Side-chain substitutions in a minibinder against a Roadblock/LAMTOR2 protein

An aspartate projects from a loop at the center of this site, with a serine and a leucine close by and an alanine-rich helix alongside. It belongs to the target, a Roadblock/LAMTOR2 domain-containing protein from Actinomycetes. All structures and binding effects here are computed, and none has been checked by experiment.

Target sequence, possibly one domain of the protein: MVQDEIARELAGLRERVTGVTGSVVAASDGLVVASDSPGGRAQALAALAAAGLGLAHRTSHEAALGPLREVETRCQGGHMVVYAVGAEALMAVLGDEGLDGATLRRESRGTVERIGRLLQVTGAL

Starting minibinder, 94 residues: SKEEEEYLILLIRILNLIDQMEFFLETGEATLYSARVAAKRLKQYKKEVEEMDKRNGSPEVELLKEFVKKAQKLLEELKVQAKEVEKERKKRNN

Modelled complex:
């Protein structure tokens, strides 16, 4: 039910942003809530994305850089961008070499906000 | 193997939860909601560790149990902090 609504939000993001190949919404500890990506690697990726987001939060705090915006892993074959969704969840977005980062940054704000509301209202975490 | 991957994912999730609670405690940013979410998740992970132990008890599973114990202690501290933060919020709003 709420997982289906979140998956629809993720599919919409993929349609609006060139180069997005999949995505996952997880609790901040890495438990997968919903995804729009193929294969059996979503659980491992979500756990790793959560660990990286936690380190980035500590980094921004230690360096006095203010609230964290995003964590980007830029690789030769593609990218992963991780956004905080409130204090208790995350959205990890996978993209290929053609990922339109500017459009992703614009479109992700609304998607993160809508998913955050869905998680809060339904208590899915 | 699939069993090793299951173990590693569960370990990472428990360690992430511990890190989150420690960070909230350090920064003073716990809320009643964050404490409730942490409690629910820890209950789930404790059950998962118990089921893994039933299938195949091992030194590796005993390590998970120790992390669950650490997480439980942190959760009790987090609940106390979240109540204090909520009490102070209500005082400012009154």
């Amino acid at each position: 039910m709420v997982q289906d609504e979140i998956a629809r939000e993720l599919a919409g993001l993929r349609e609006r942003v060139t180069g997005v190949t999949g995505s996952v919404v997880a609790a901040s500890d890495g438990l997968v809530v919903a995804s729009d990506s193929p294969g059996g690697r979503a659980q491992a990726l979500a756990a790793l994305a959560a660990a990286g987001l936690g380190l980035a939060h500590r980094t921004s705090h230690e360096a006095a850089l203010g609230p964290l915006r995003e964590v980007e892993t830029r690789c030769q074959g593609g990218h992963m961008v991780v956004y905080a969704v409130g204090a208790e969840a995350l959205m990890a977005v996978l993209g290929d070499e053609g990922l339109d980062g500017a459009t992703l940054r614009r479109e992700s704000r609304g998607t993160v906000e809508r998913i955050g509301r869905l998680l809060q209202v339904t208590g899915a975490l | 193997s699939k069993e090793e991957e299951e173990y590693l994912i569960l370990l990472i999730r428990i360690l992430n939860l511990i890190d989150q609670m420690e960070f909230f405690l350090e920064t003073g940013e716990a809320t009643l909601y964050s404490a409730r979410v942490a409690a629910k998740r820890l209950k789930q992970y404790k059950k998962e560790v118990e089921e893994m132990d039933k299938r195949n008890g091992s030194p590796e599973v005993e390590l998970l149990k120790e992390f669950v114990k650490k997480a439980q202690k942190l959760l009790e501290e987090l609940k106390v902090q979240a109540k204090e933060v909520e009490k102070e919020r209500k005082k400012r709003n009154n």

That aspartate is target Asp29. The binder's first helix runs past it, from target Gln43 to Arg58 and His61, while the second reaches Asp29, Glu88 and the terminal Leu125 of the target. Every substitution is in the binder, and the start is initially the best design so far.

Alanine in place of Arg13 is predicted to be strongly deleterious. This first-helix arginine lies against target Leu31 and hydrogen bonds to target Gln43. With alanine, no reliable binding position emerges, perhaps because a methyl group covers so little of that surface.

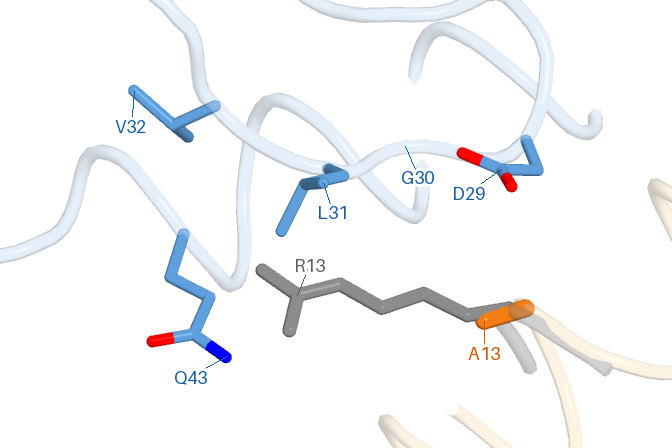
Alanine in place of Arg13, with the old side chain gray, the new one orange, and target residues including Leu31 and Gln43 blue. Throughout, dashed lines are the polar contacts of just the one model drawn; some don't hold up in repeat predictions, and the text doesn't count them.

With tryptophan in place of Glu22, predicted binding is reduced. Either residue only grazes target Arg58 from the first helix. Binder Arg13 gains a hydrogen bond to the backbone of target Gly30, but binder Phe23 loses contact with target His57, so the bulky indole may disturb its neighbor.

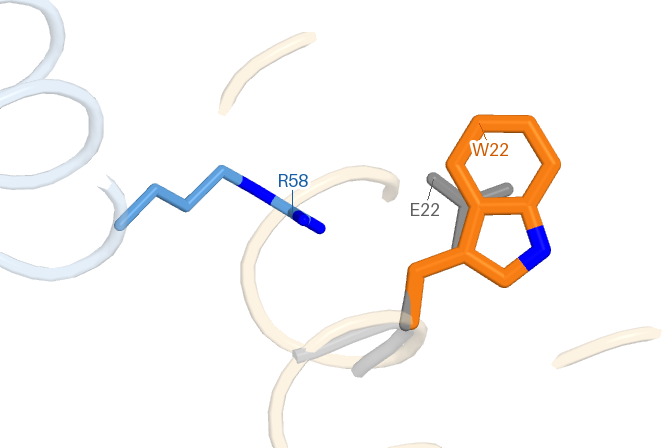
Tryptophan in place of Glu22, beside target Arg58.

Arginine in place of Glu5, serine in place of Asn16 and asparagine in place of Tyr45 are together predicted to be neutral. Position 5 trades a salt bridge with target Arg41 for a like-charge encounter, Ser16 loses the hydrogen bonds to the target backbone at Asp29 and Ala47, and Asn45 still bonds to target Asp29. Binder Arg13 also releases target Gln43 and leans on the aspartate. The contacts do not explain why these losses are tolerated, and the start is kept.

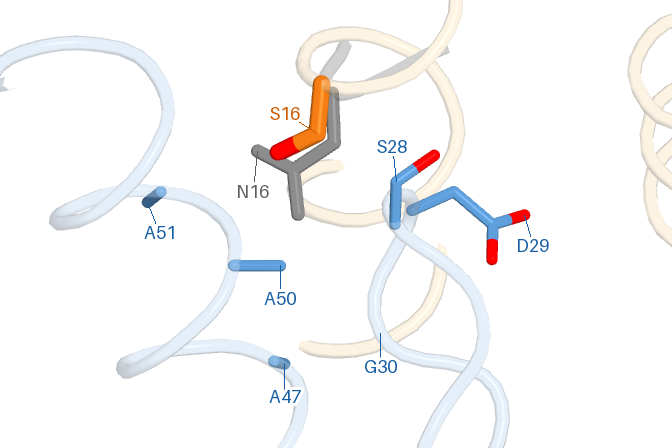
Serine in place of Asn16, near target Asp29, Ala47, Ala50 and Ala51.

For glycine in place of Asp19, aspartate in place of Gln20 and histidine in place of Arg41, the predicted effect is strongly negative. The original residues engage target Arg58, Ser28 and Asp29, respectively, and the new design cannot be placed with confidence. A carboxylate at position 20 might repel target Asp29, though this design cannot separate the causes.

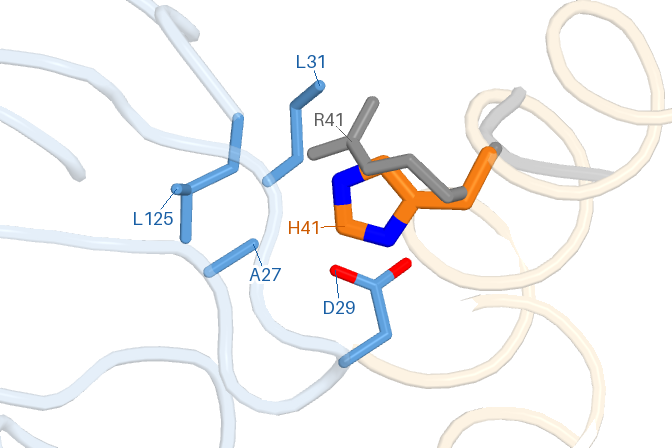
Histidine in place of Arg41, overlaid on the earlier pose near target Asp29, Leu31 and Leu125.

Glycine in place of Asp19 alone leaves predicted binding unchanged. The salt bridge from the first helix to target Arg58 disappears, apparently at little cost, possibly because binder Glu26 also pairs with that arginine. The glycine alone therefore does not account for the previous result, and it is not carried forward.

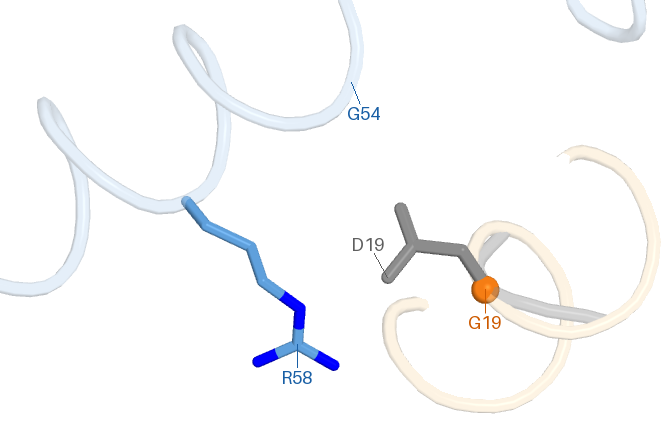
Glycine in place of Asp19, with target Gly54 and Arg58.

A design with phenylalanine in place of Gln20, isoleucine in place of Phe23 and leucine in place of Phe24 is expected to be a weaker binder. Phe20 touches target Ser28 and Glu88 but lacks the hydrogen bond to the serine. Ile23 keeps target Arg58 while losing His57 and His61, and Leu24 falls away from target Ala87. A new salt bridge between binder Glu22 and target Arg58 seems insufficient compensation.

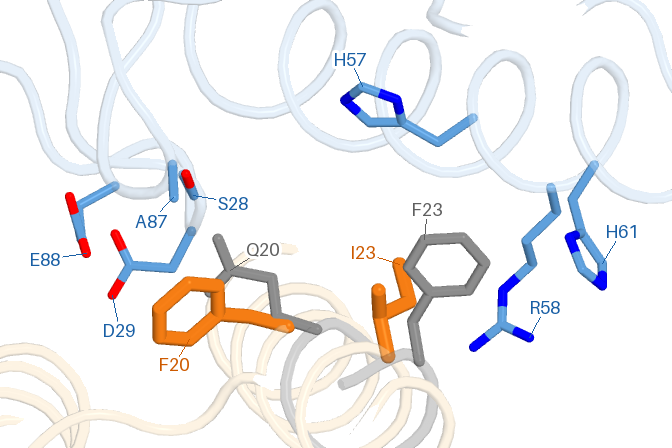
Phenylalanine in place of Gln20 and isoleucine in place of Phe23, with target Ser28, His57, Arg58, His61 and Glu88.

With isoleucine in place of Arg13, arginine in place of Phe23 and valine in place of Arg41, predicted binding is greatly reduced. No dependable complex is modeled. Valine cannot keep the salt bridge to target Asp29, isoleucine has less reach toward target Leu31, and Arg23 would bring positive charge near target Arg58. Any of these could contribute.

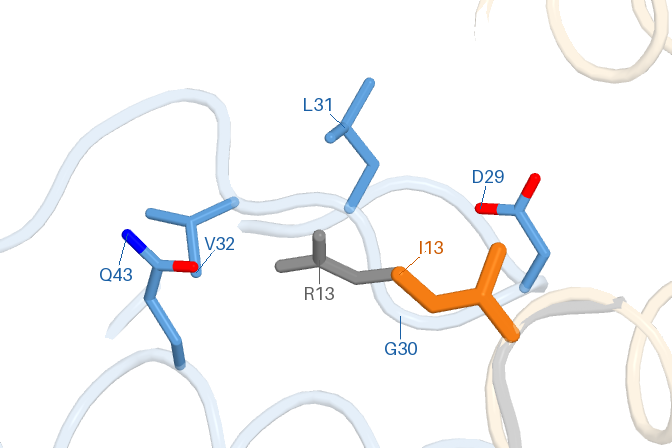
Isoleucine in place of Arg13, overlaid on the earlier pose near target Leu31 and Gln43.

Combining glutamine in place of Arg13, asparagine in place of Gln20 and glycine in place of Phe23 is predicted to be deleterious. Gln13 only brushes the target loop, and Gly23 leaves target His57, Arg58 and His61 without their aromatic partner. Asn20 adds a hydrogen bond to the backbone of target Ser28, so the substitutions may pull in different directions.

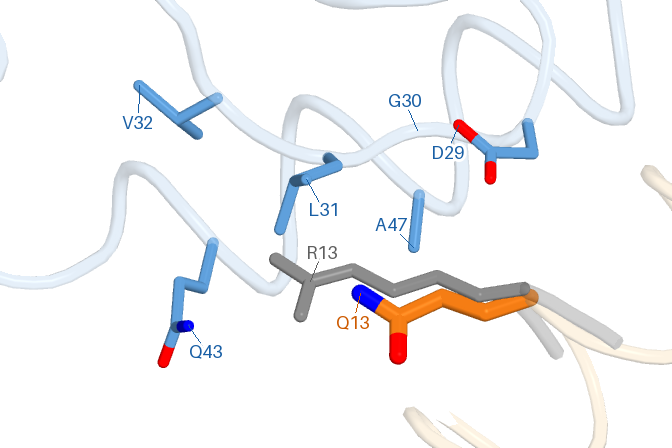
Glutamine in place of Arg13, near target Asp29, Gly30, Leu31 and Gln43.

Asparagine in place of Gln20 alone is predicted to be strongly beneficial. Glutamine already hydrogen bonds to target Ser28, but asparagine engages both its side chain and its backbone. Being a methylene shorter probably sets the amide at a better distance from the loop. This becomes the best design so far, and Asn20 is carried forward.

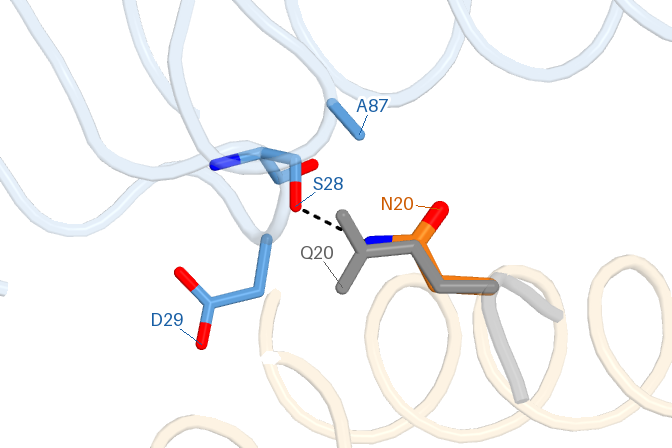
Asparagine in place of Gln20, with target Ser28, Asp29 and Ala87.

Glutamate in place of Arg13, valine in place of Lys40 and serine in place of Tyr45 have a strongly negative predicted effect. Beforehand, Arg13 rests on target Gly30 and Leu31, Lys40 bonds to the backbone of target Leu125, and Tyr45 bonds to target Asp29. Afterward the binder's placement is uncertain. Shorter side chains and an acid near the target aspartate are both plausible causes.

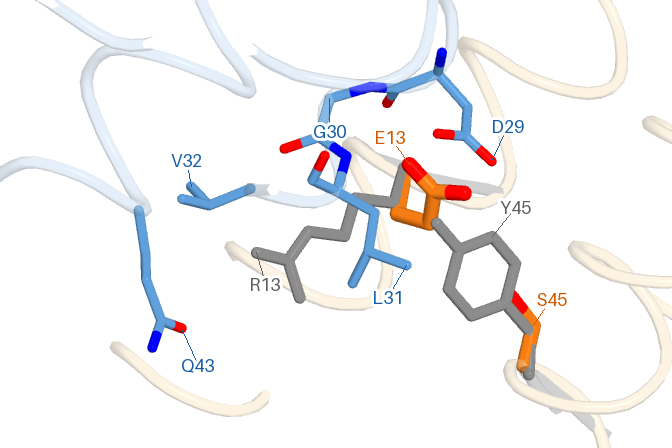
Glutamate in place of Arg13 and serine in place of Tyr45, overlaid on the earlier pose near target Asp29, Gly30 and Leu31.

Isoleucine in place of Phe23, by itself, is expected to give a much weaker binder. The ring spans target His57, Arg58 and His61, whereas isoleucine reaches only the arginine. Binder Glu26 also loses its salt bridge to target Arg58, and binder Ser34 its hydrogen bond to target Glu88. Hydrophobicity alone seems inadequate here, where a flat aromatic face can lie against several side chains.

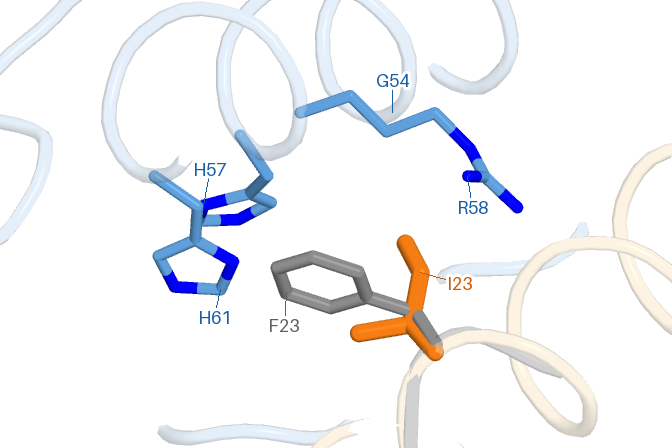
Isoleucine in place of Phe23, with target His57, Arg58 and His61.

Aspartate in place of Val37 is predicted to be highly deleterious. The second-helix valine nestles against target Leu125, and with aspartate the binder finds no convincing pose. A carboxylate is probably a poor partner for that leucine, especially with target Glu88 nearby.

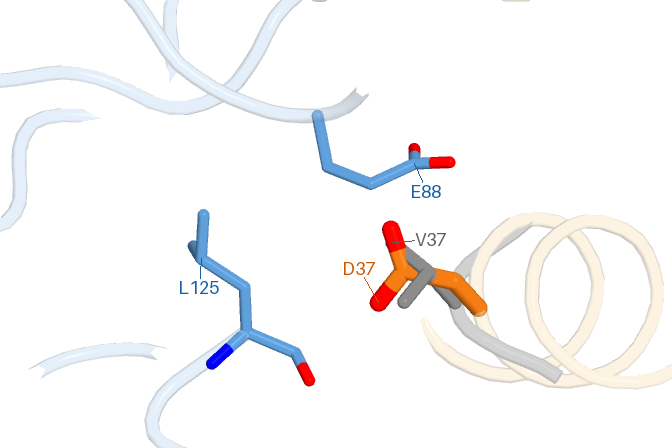
Aspartate in place of Val37, near target Glu88 and Leu125.

With histidine in place of Arg41, predicted binding is improved. This second-helix position exchanges a salt bridge to target Asp29 for a hydrogen bond, stays against target Leu31 and also reaches target Leu125. Binder Arg13 gains a bond to the backbone of target Gly30. The compact ring may fit better than a flexible arginine, which also points to Asp20 as the likelier problem in the earlier design containing this histidine. His41 joins Asn20 in the best design so far.

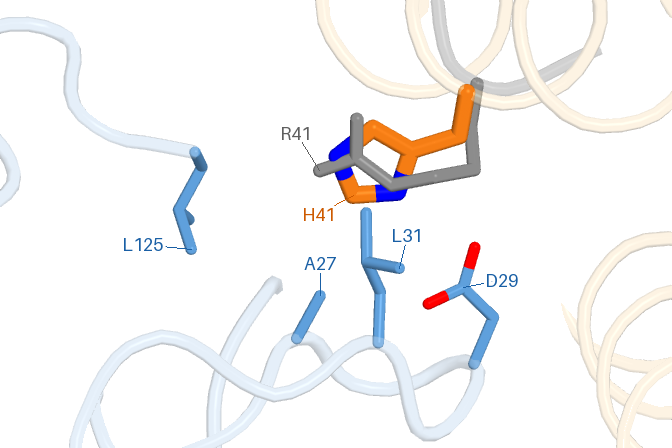
Histidine in place of Arg41, with target Asp29, Leu31 and Leu125.

For lysine in place of Arg13 and serine in place of both Asn16 and Leu17, the predicted effect is negative. Lys13 still touches target Gly30 but loses target Leu31 and arginine's hydrogen bonds, suggesting that charge alone does not reproduce those contacts. Ser16 gives up its backbone bonds and target Ala50 and Ala51, position 17 remains marginal, and binder His41 slips off target Leu125. Ser16 appeared in a neutral design earlier, so it cannot simply be blamed.

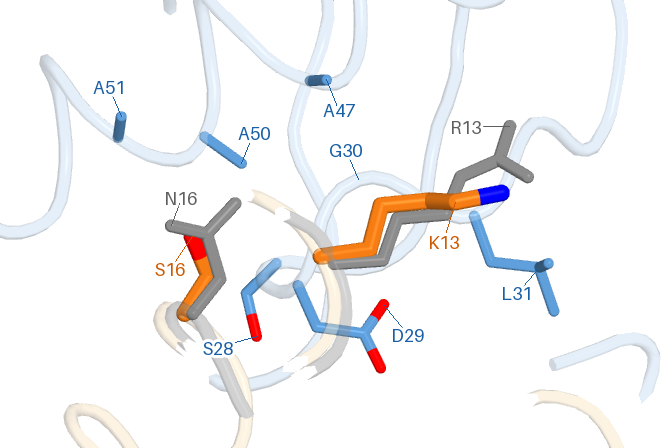
Serine in place of Asn16 and lysine in place of Arg13, near target Asp29, Gly30, Leu31 and Ala47.

Arginine in place of Leu11, serine in place of Thr31 and phenylalanine in place of Leu78 have a positive predicted effect. They sit in the first helix, a loop and the third helix, respectively, and none makes lasting contact with the target before or after. Thr31's faint touch on target Glu88 goes, as does binder His41's contact with target Leu125, so the interface does not explain the gain. All three enter the best design so far.

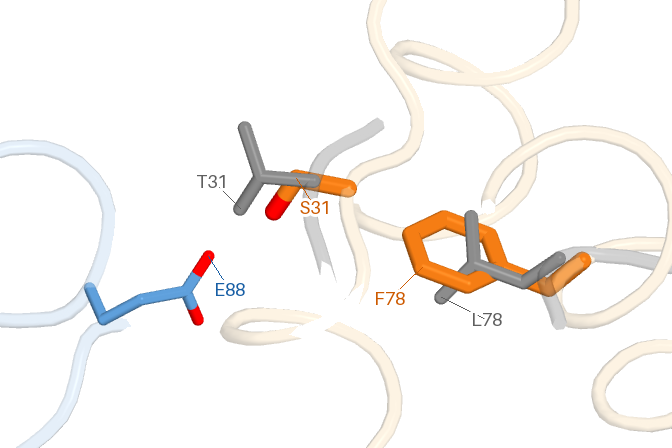
Serine in place of Thr31 and phenylalanine in place of Leu78, with target Glu88.

Lysine in place of Gln44 is predicted to be neutral. Both second-helix side chains rest on target Leu31, probably through their methylene groups, which would make the polar tip unimportant. Gln44 stays.

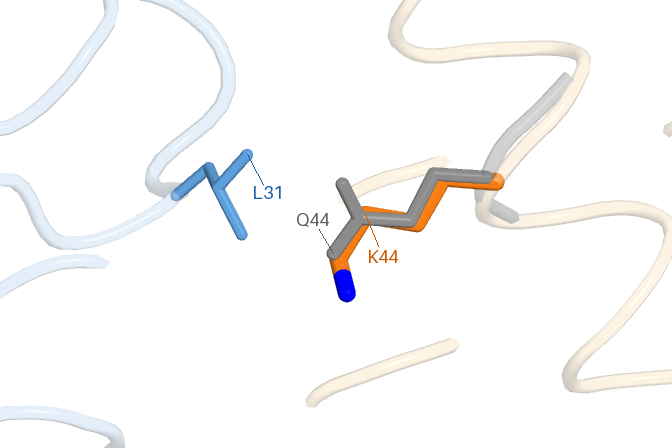
Lysine in place of Gln44, beside target Leu31.

With valine in place of Tyr33, predicted binding is essentially unchanged. The second-helix tyrosine lies against target Glu88, which valine hardly reaches, so this contact seems to contribute little. Tyr33 is retained.

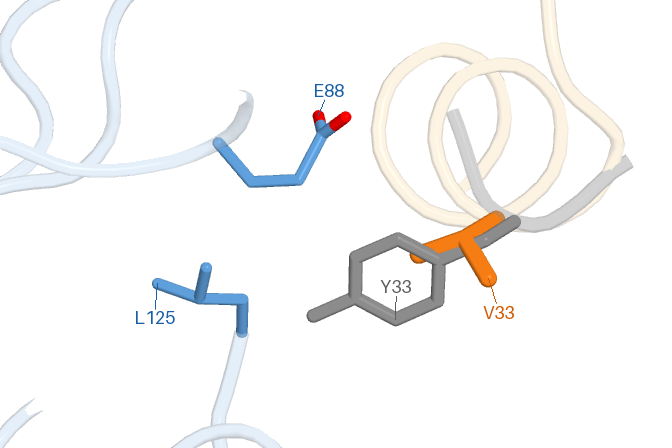
Valine in place of Tyr33, with target Glu88 and Leu125.

Glutamate in place of Lys90 has a negligible predicted effect. This third-helix position is away from the target with either charge, and the substitution is not kept.

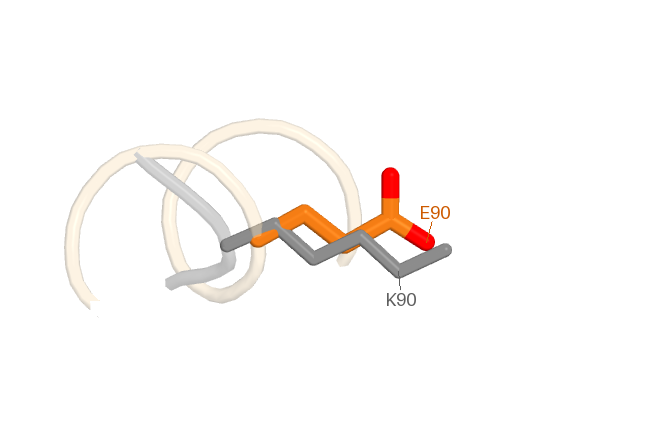
Glutamate in place of Lys90, with no target residue near enough to show.

A design with glutamate in place of Asn16, lysine in place of Ser34 and tyrosine in place of Val37 is expected to be a far weaker binder. Lys34 turns a hydrogen bond with target Glu88 into a salt bridge, and Tyr37 adds contacts with target Ala27 and Glu88 and hydrogen bonds to target Ser28. However, Glu16 cannot donate to the target backbone as asparagine can, binder Asn20 loses its backbone bond to target Ser28, and binder Phe23 leaves target His57. The added contacts may displace more valuable ones, but no single cause is isolated.

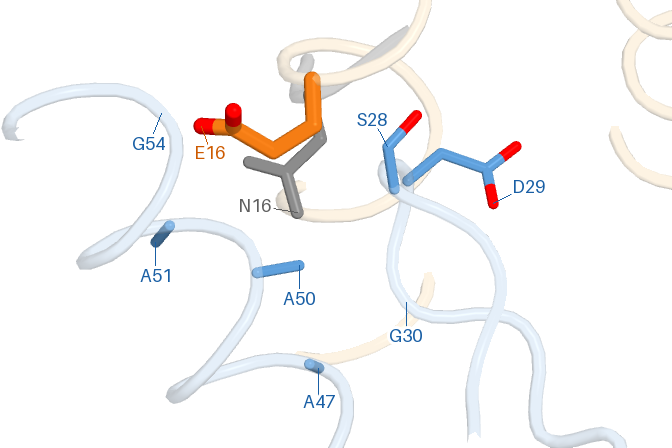
Glutamate in place of Asn16, near target Asp29, Ala47, Ala50 and Ala51.

The best design overall carries Arg11, Asn20, Ser31, His41 and Phe78. Its predicted binding is greatly improved over the start, and its interface is modeled with confidence.

Final sequence: SKEEEEYLILRIRILNLIDNMEFFLETGEASLYSARVAAKHLKQYKKEVEEMDKRNGSPEVELLKEFVKKAQKLLEEFKVQAKEVEKERKKRNN

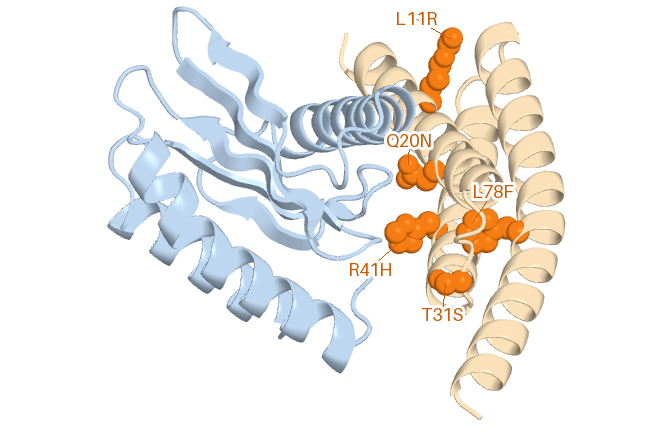
The final complex, with the target pale blue, the binder pale orange and side chains that differ from the start as orange spheres.

The predictions favor a binder that surrounds the target's Ser28 to Leu31 loop with well-fitted hydrogen bonding groups. Single substitutions support asparagine at binder position 20 for target Ser28, histidine at 41 for target Asp29, and arginine at 13 along target Gly30 and Leu31. They also support phenylalanine at 23 across target His57, Arg58 and His61, and a nonpolar residue such as valine at 37 against target Leu125. Binder Asn16, Lys40 and Tyr45 supply further hydrogen bonds, though their individual worth is unresolved.

Binder positions 19, 33, 44 and 90 tolerate the changes tried. The predictions disfavor truncating Arg13, removing the ring at 23, tryptophan at 22 and an acid at 37. Less certainly, since the evidence comes from combined substitutions, they also disfavor acids at 13, 16 and 20, close to target Asp29.